# Mutating a nanobody against a KOW domain-containing protein

The target, a KOW domain-containing protein from Myxococcia (possibly a single domain of it): MLTYTPSEKERLLSLCPFQIGERVKFKSGHDLAGKQGTITRIRPSHLIRDKLLIAVDVDDVEDDFENFGYAEHLDRIESKQPPVQTT

The starting binder, a 123-residue nanobody: QVQLVETGGGLVQAGGSLRLSCVASGGTFSRYNMGWFRQAPGKERDFVAGISRIEGYAYYQDSVKGRFTISRDNAKNTVYLQMNSLKPEDTAVYYCKARSYGSTGSNDYYDVWGRGTLVTVSS

Predicted starting complex, target first:
Amino acid sequence: MLTYTPSEKERLLSLCPFQIGERVKFKSGHDLAGKQGTITRIRPSHLIRDKLLIAVDVDDVEDDFENFGYAEHLDRIESKQPPVQTT
Amino acid sequence: QVQLVETGGGLVQAGGSLRLSCVASGGTFSRYNMGWFRQAPGKERDFVAGISRIEGYAYYQDSVKGRFTISRDNAKNTVYLQMNSLKPEDTAVYYCKARSYGSTGSNDYYDVWGRGTLVTVSS
């Protein structure tokens, strides 16, 4: 299990392309590919040096469980999909 | 199909400790997010603690943080809940849950529940 000094953690987090509260979508290569959600936590990986592990609250799932991915498995999305205007 | 069996429940005095175990069979344990939930009499089933399939990251409801510890042993197909500093309000039936997701591109997810184990904390 990897450990980080406080300065290593600060440096790694400063390089994160994402922020807590951002809307994201899982890319191909993750078993949640295509699902969207909101970032709730960002932390250094305990298994892979210099990777960040990112928690996502996935839309439309009973959200008692947290779902995680690495930063390279996520794309930023700017807005929620608007409701269909014709019914 | 995975099956879950909880053990370790019982009667304990306030301030005491219990360790719950949930043994999974019939599936690939390392692919599941695992969690503990509890249901007190007359209340809805509430989340207690979860542990991710990715890196075994643990997370807790605020009311149990610092007192409860969830862990998993993928070699034994088992998830644990160490409960310390127990209070009468922790009295409930405790359930283990496993969650998996459908194929890539699917929005489906699948939950499996254990049968539960009773924890009674007396004052």

The site centers on an acidic target loop running from Val61 to Asn67, followed by Phe68 and Tyr70 on a strand. Two more target patches lie around Asp31 and Ser45. Numbering is sequential along each chain rather than by an antibody scheme.

Every structure and verdict here is computed, and none is a laboratory measurement. At each step a script mutates the template, meaning the best design so far, and the variant is compared with it.

## Step 1: S52E, E55D, Y109E

Binder Ser52 rests on target Phe68, Glu55 hydrogen-bonds to target Ser45, Tyr70 and the His46 backbone, and Tyr109 lies against target Val61. Are these mutations worth making?

Prediction: Probably not; binding falls sharply.

The model cannot place the variant reliably. Two new carboxylates replace side chains on nonpolar contacts, which could be costly. The template stays.

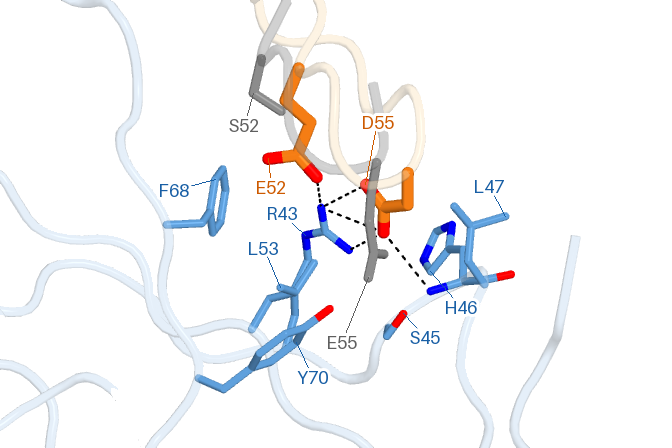
E55D and S52E near target Ser45, Phe68 and Tyr70, with old side chains gray, new ones orange and target residues blue. Here and below, any dashes link polar atoms that lie close in one sampled model; only those that persist from model to model count as bonds in the text.

## Step 2: R53K, E55L, K97L

Binder Arg53 forms a salt bridge with target Asp31, Glu55 bonds into the target's Ser45 patch, and Lys97 leans on target Phe65. What would you expect from these swaps?

Prediction: Weaker binding, likely.

No dependable pose emerges, and the template stands. Leucine cannot make the side-chain hydrogen bonds of Glu55, which is one plausible cause.

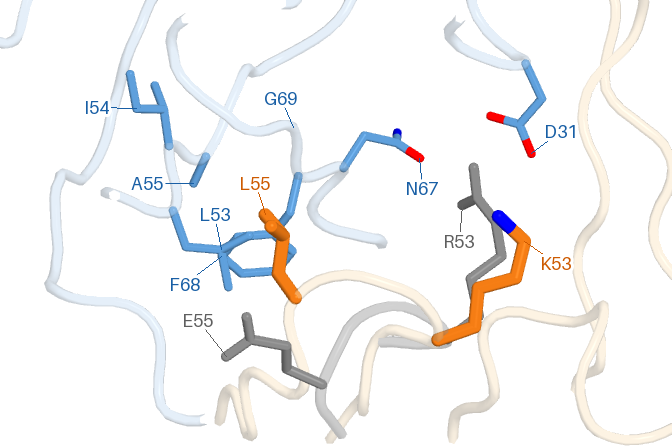
E55L and R53K, overlaid on the earlier pose, near target Asp31, Leu53 and Phe68.

## Step 3: K97W, S106Y, D108W

In CDR3, Lys97 touches target Phe65, the Ser106 backbone bonds to target Lys35, and Asp108 grazes that lysine. Is this a neutral change?

Prediction: No, it is highly detrimental.

The binding geometry becomes uncertain, perhaps because three bulky rings crowd the loop. Nothing carries forward.

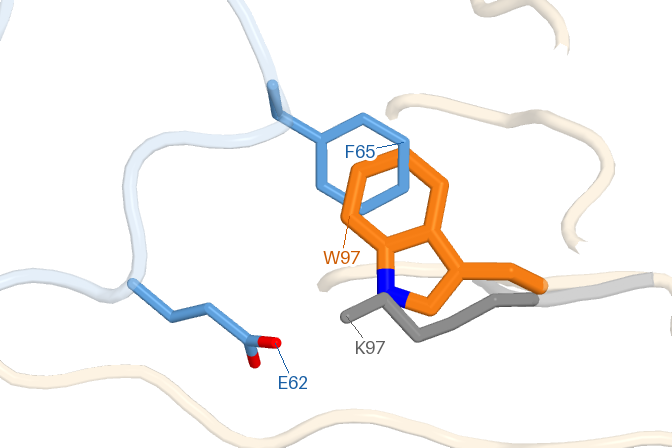
K97W, overlaid on the earlier pose, near target Glu62 and Phe65.

## Step 4: Y101F, Y109L, D111E

Binder Tyr101 touches target Leu32 and hydrogen-bonds to target Asn67, Tyr109 meets target Val61, and Asp111 has no stable contact. Would a colleague be right to expect poorer binding?

Prediction: No, it binds much more strongly.

Phe101 now sits against target Leu32, Lys35 and Val61, while Leu109 loses steady contact. Binder Arg99 picks up the bond to target Asn67, and Ile54 reaches target Tyr70. This repacking may outweigh Glu111 lying near the like-charged target Asp63, though no single mutation can be credited. All three enter the template.

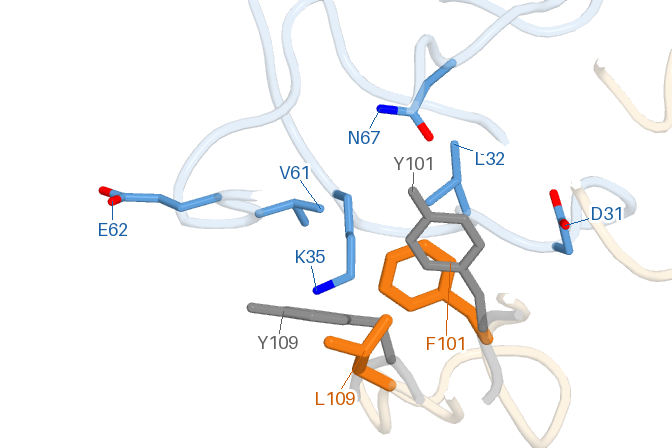
Y101F and Y109L near target Leu32, Lys35, Val61 and Asn67.

## Step 5: F101K, G105R, N107V

Binder Phe101 covers target Leu32, Lys35 and Val61, Gly105 now has no lasting contact, and Asn107 brushes target Lys35. Is this bad news for binding?

Prediction: Yes, binding suffers badly.

Lys101 touches only target Asp31, and neither Arg105 nor Val107 engages. Uncovering the nonpolar patch probably hurts. The template is kept.

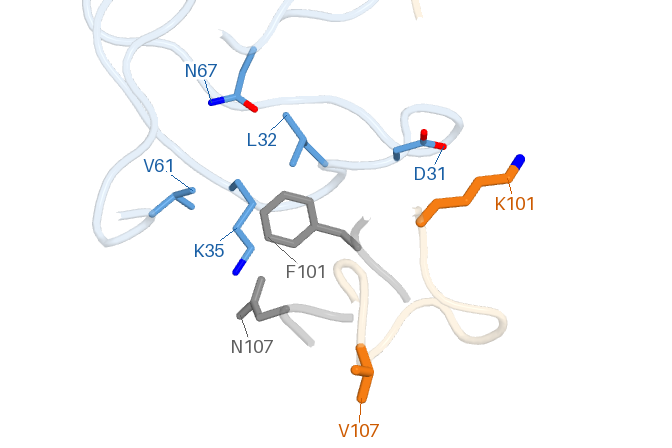
F101K and N107V near target Asp31, Leu32, Lys35 and Val61.

## Step 6: I54T, R99K, F101Y

Binder Ile54 touches target Tyr70, and Phe101 covers the target's Leu32 patch. Arg99 pairs with target Asp63, lies on Phe65 and bonds to Asn67. Is the result stronger or weaker?

Prediction: Neither; it is comparable.

Thr54 meets target Leu53 and Phe68, Lys99 keeps the salt bridge, and Tyr101 touches target Leu32 and bonds to Asp63. Retaining the charge and the ring may be what matters. The template does not change.

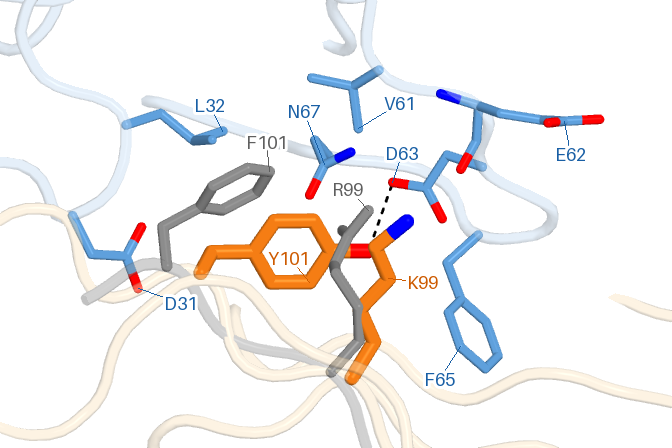
F101Y and R99K near target Leu32, Asp63, Phe65 and Asn67.

## Step 7: R31G, S52P, Y57K

Binder Arg31 skims target Asp31, Ser52 sits on target Phe68, and Tyr57 lies across target Arg43 and Phe68. Is this worth trying?

Prediction: Probably not; binding drops steeply.

With no trustworthy pose, the variant is set aside. Proline may distort CDR2, and lysine would bring positive charge near target Arg43.

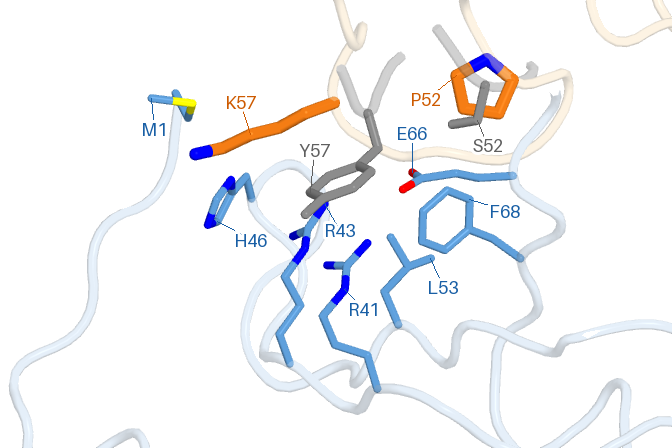
Y57K and S52P near target Arg43, Leu53 and Phe68.

## Step 8: Y59F, R99N, G105P

Binder Tyr59 touches target Phe65 and Glu66 and bonds to the Glu66 backbone. Arg99 pairs with target Asp63, and Gly105 has no steady partner. What should happen?

Prediction: Expect much weaker binding.

Phe59 still packs but loses the hydrogen bond, Asn99 trades the salt bridge for a hydrogen bond, and Pro105 remains unengaged. Weaker polar anchoring to the acidic loop is a likely explanation. The template holds.

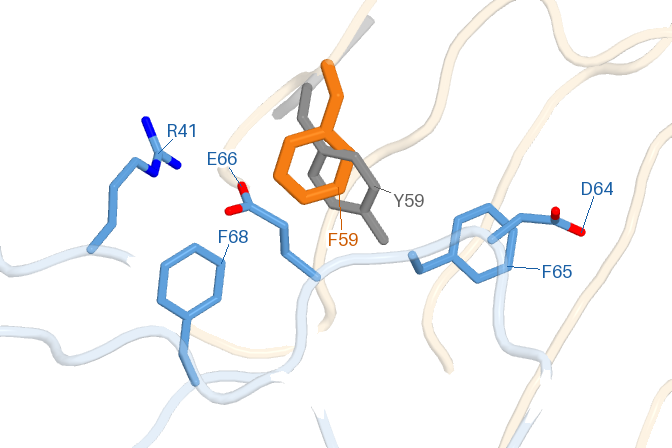
Y59F near target Phe65, Glu66 and Phe68.

## Step 9: R53H, Y57Q, Y59F

Binder Arg53 pairs with target Asp31, Tyr57 covers target Arg43 and Phe68, and Tyr59 bonds to the target's Glu66 backbone. Are these mutations neutral?

Prediction: No, they are strongly unfavorable.

His53 hydrogen-bonds to target Asp31 and Gln57 to target Arg43, while Phe59 only packs. The new bonds apparently fail to repay a lost salt bridge, ring and hydroxyl. None is adopted.

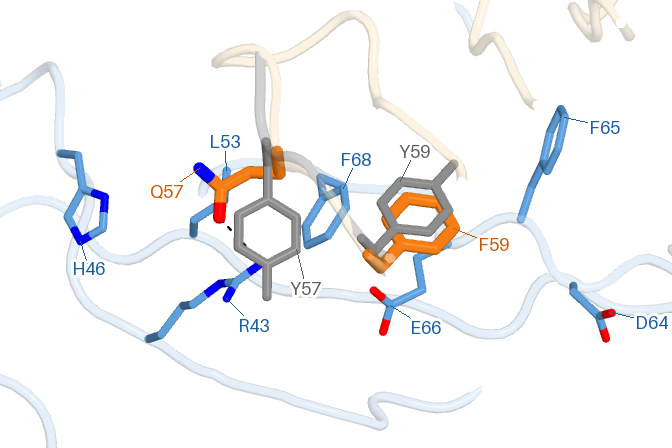
Y57Q and Y59F near target Arg43, Glu66 and Phe68.

## Step 10: R99I, F101L, N107I

Binder Arg99 holds target Asp63, Phe65 and Asn67, Phe101 covers the target's Leu32 patch, and Asn107 just reaches target Lys35. Is a skeptic right to expect weaker binding?

Prediction: Yes, and by a wide margin.

The model finds no convincing placement. CDR3 gives up both a positive charge and a ring, and either could matter. The template remains.

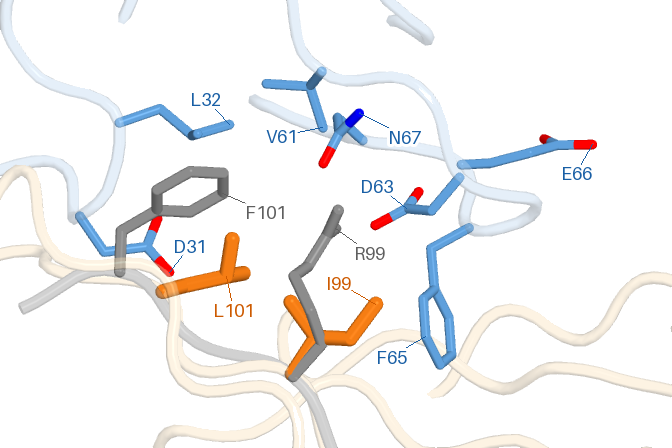
F101L and R99I, overlaid on the earlier pose, near target Leu32, Asp63 and Phe65.

## Step 11: N33D, E55D, T104S

Binder Asn33 touches target Phe65, Glu55 bonds to target Ser45, Tyr70 and the His46 backbone, and Thr104 makes no stable contact. Does this spell trouble?

Prediction: No, binding rises.

Asp33 still meets target Phe65, the shorter Asp55 keeps those hydrogen bonds, and Ser104 stays free. Binder Ile54 adds target Phe68 and Arg99 bonds to the target's Glu66 backbone, although Phe101 leaves target Lys35. A snugger fit may explain the gain, and all three carry forward. The result also suggests that E55D was not the main problem in step 1.

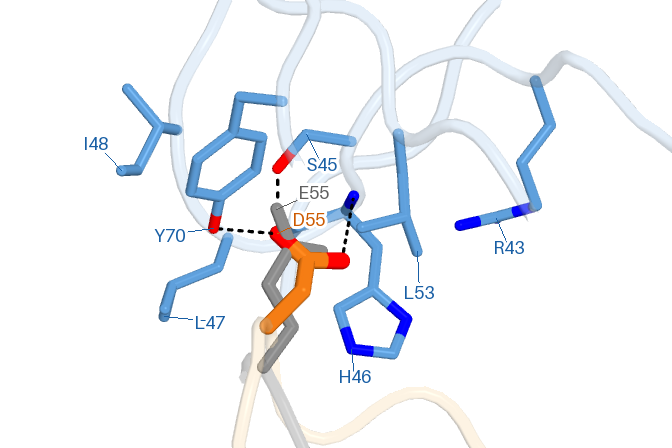
E55D near target Ser45, His46 and Tyr70.

## Step 12: R53E, Y59F, R99T

Binder Arg53 and Arg99 pair with target Asp31 and Asp63, respectively, and Tyr59 bonds to the target's Glu66 backbone. Would you call this variant stronger or weaker?

Prediction: Far weaker.

Its pose is unresolved. Both salt bridges become impossible, and Glu53 would probably repel target Asp31. The template is retained.

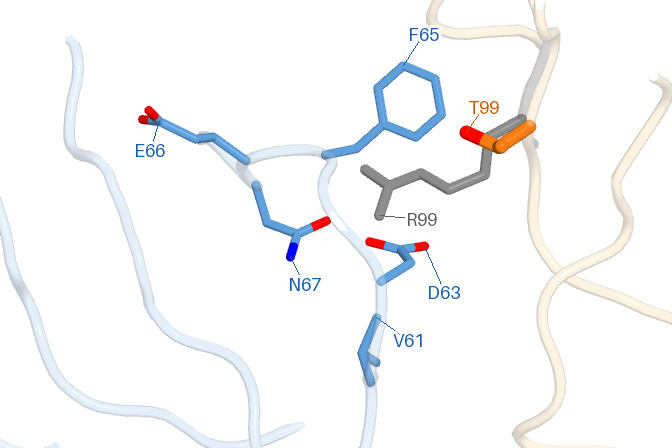
R99T, overlaid on the earlier pose, near target Asp63, Phe65 and Asn67.

## Step 13: D55Y, G56I

Binder Asp55 bonds to target Ser45, Tyr70 and the His46 backbone, while Gly56 has no regular contact. Is the pair worth it?

Prediction: Probably not; binding declines.

Tyr55 lies against target Leu53, Phe68, Gly69 and Tyr70 and bonds to His46 through its own backbone, but the carboxylate's bonds are gone. Ile56 grazes target His46, and binder Ile54 loses both aromatic partners. The ring seems a poor exchange, and the template stays.

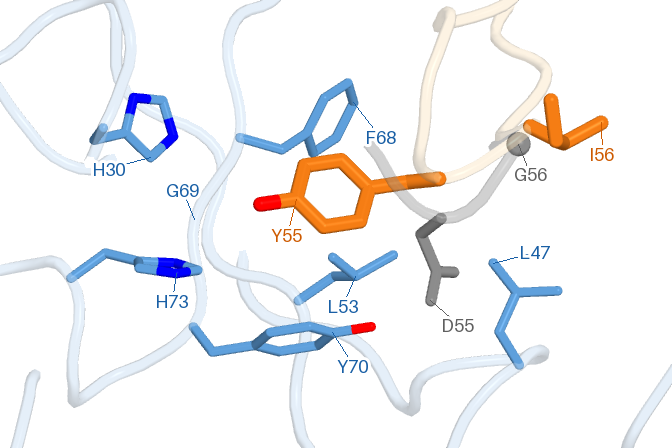
D55Y and G56I near target Leu53, Phe68 and Tyr70.

## Step 14: D33N, I54R, S104T

Binder Asp33 touches target Phe65, Ile54 rests on target Phe68 and Tyr70, and Ser104 has no fixed partner. What do you expect?

Prediction: Much weaker binding, probably.

No reliable complex forms in the model. Two mutations restore residues from earlier templates, so suspicion falls on Arg54, a long, charged side chain at an aromatic patch. Nothing is kept.

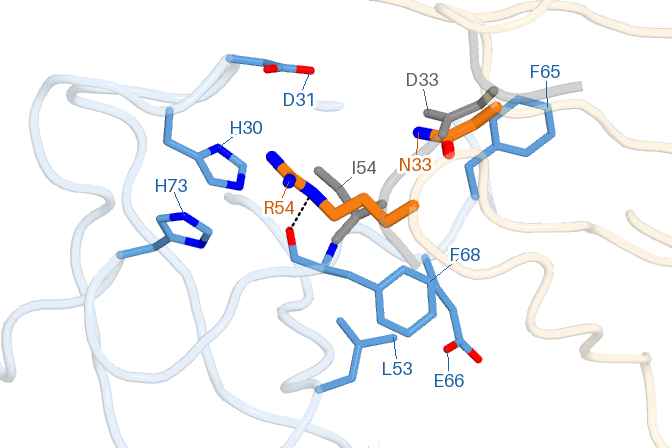
I54R and D33N near target Leu53, Phe65 and Phe68.

## Step 15: D55R, Y59E, F101L

Binder Asp55 bonds into the target's Ser45 patch, Tyr59 lies on target Phe65, Glu66 and Phe68, and Phe101 touches target Leu32 and Val61. Is the change neutral?

Prediction: No, it is very damaging.

The model cannot settle on a pose. Arginine is a poor stand-in for a hydrogen-bond acceptor, and Glu59 would face an acidic loop, so several causes are possible. The template stands.

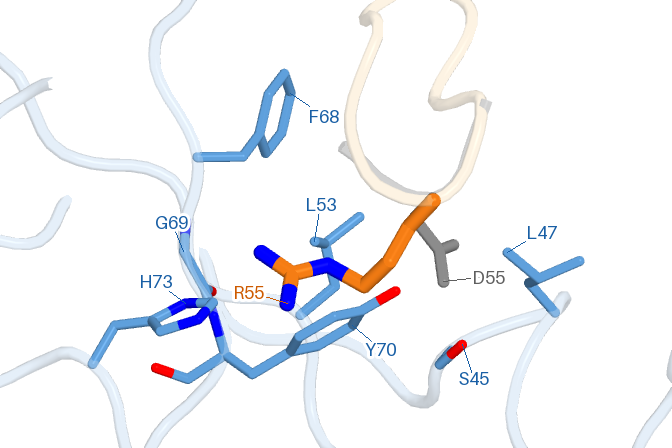
D55R, overlaid on the earlier pose, near target Ser45, Leu53 and Tyr70.

## Step 16: G56S, D108R

Neither binder Gly56 nor Asp108 touches the target consistently. Is a colleague right that this variant binds more poorly?

Prediction: No, it binds more strongly.

Ser56 only brushes target His46 and Leu47, and Arg108 finds no steady partner, so the contacts do not explain the gain. A more positive binder might suit this acidic site. Both mutations join the template.

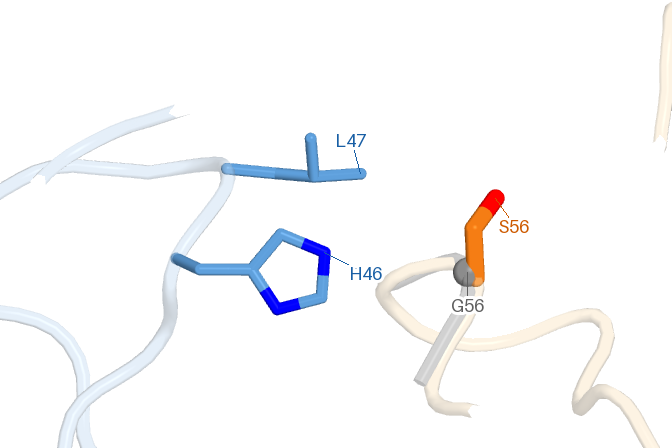
G56S near target His46 and Leu47.

## Step 17: D55H, Y59I, R99V

Binder Asp55 bonds to target Ser45, His46 and Tyr70. Tyr59 and Arg99 both bond to the target's Glu66 backbone, and Arg99 also pairs with target Asp63. Is this bad news?

Prediction: Yes, binding suffers heavily.

The placement is unreliable, plausibly because three polar anchors change at once. The template is unchanged.

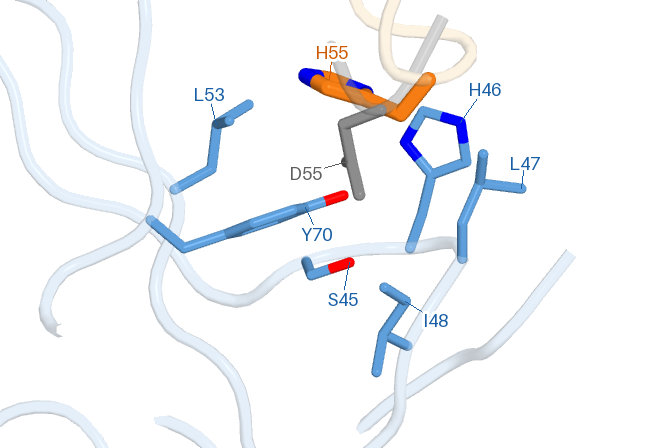
D55H, overlaid on the earlier pose, near target Ser45, His46 and Tyr70.

## Step 18: S52Y, Y57M

Binder Ser52 sits against target Phe68, and Tyr57 spans target Arg43, Leu53 and Phe68. Stronger or weaker?

Prediction: Much weaker.

No clear binding mode appears. Tyrosine may not fit where serine did, and methionine lacks the flat face of Tyr57. Neither is adopted.

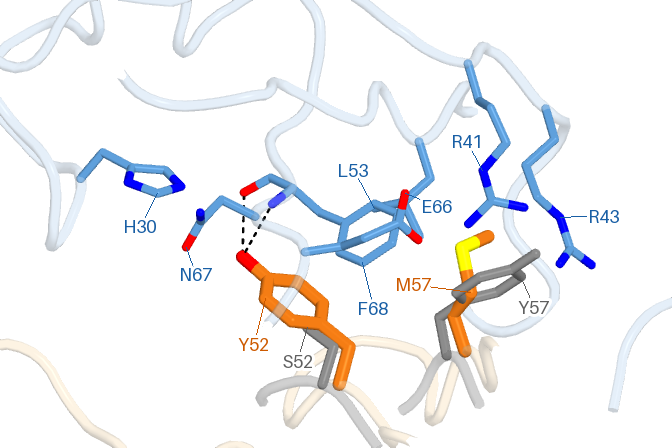
Y57M and S52Y near target Arg43, Leu53 and Phe68.

## Step 19: G35S, R53M, I54Y

Binder Gly35 lightly touches target Phe65, Arg53 pairs with target Asp31, and Ile54 meets target Phe68 and Tyr70. Are these worth making?

Prediction: Probably not; the loss in binding is large.

The pose is uncertain. Methionine cannot form the salt bridge, and the other two mutations add bulk that may not fit. The template stays.

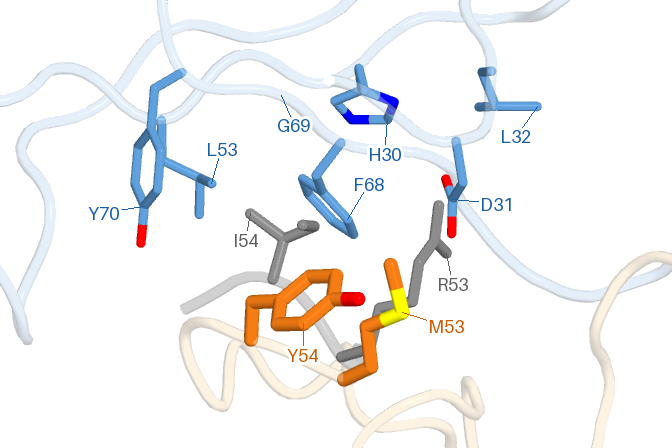
I54Y and R53M, overlaid on the earlier pose, near target Asp31, Phe68 and Tyr70.

## The final design

The best design comes from step 16 and carries N33D, E55D, G56S, Y101F, T104S, D108R, Y109L and D111E. Its interface is modelled with confidence, and it is predicted to bind far better than the starting nanobody.

Its sequence: QVQLVETGGGLVQAGGSLRLSCVASGGTFSRYDMGWFRQAPGKERDFVAGISRIDSYAYYQDSVKGRFTISRDNAKNTVYLQMNSLKPEDTAVYYCKARSFGSSGSNRLYEVWGRGTLVTVSS

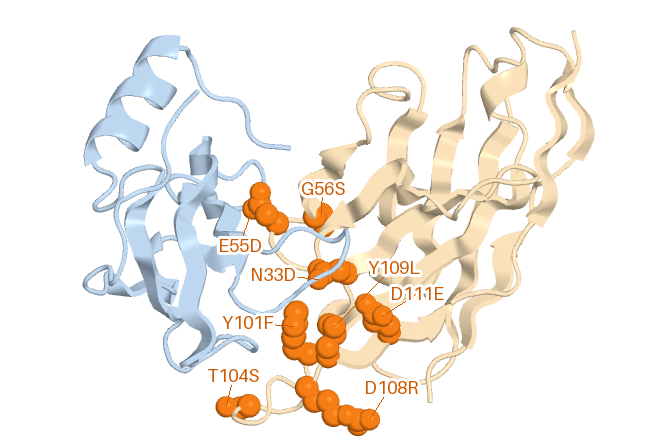
The final complex, with the target pale blue, the binder pale orange and side chains that differ from the start as orange spheres.

## What this target wants

Because the mutations come in groups, the preference at any one position is an inference.

The predictions favor positive residues opposite the target's aspartates: binder Arg53 for Asp31, and Arg99, or perhaps lysine, for Asp63. They also favor a carboxylate at binder position 55, accepting hydrogen bonds from target Ser45, Tyr70 and the His46 backbone.

Target Phe65 and Phe68 form the packing core. Binder Asp33, Phe37, Lys97 and Arg99 surround the first, small Ser52, compact Ile54 and aromatic Tyr57 meet the second, and Tyr59 spans both while bonding to the target's Glu66 backbone. At binder position 101, phenylalanine or tyrosine suits the nonpolar surface around target Leu32.

The predictions argue against losing either salt bridge, the carboxylate at 55, the hydroxyl at 59 or the rings at 57 and 101, and against enlarging binder positions 52 and 54. They leave more freedom at the rim, where binder positions 56, 104, 108, 109 and 111 all change on the way to the final design.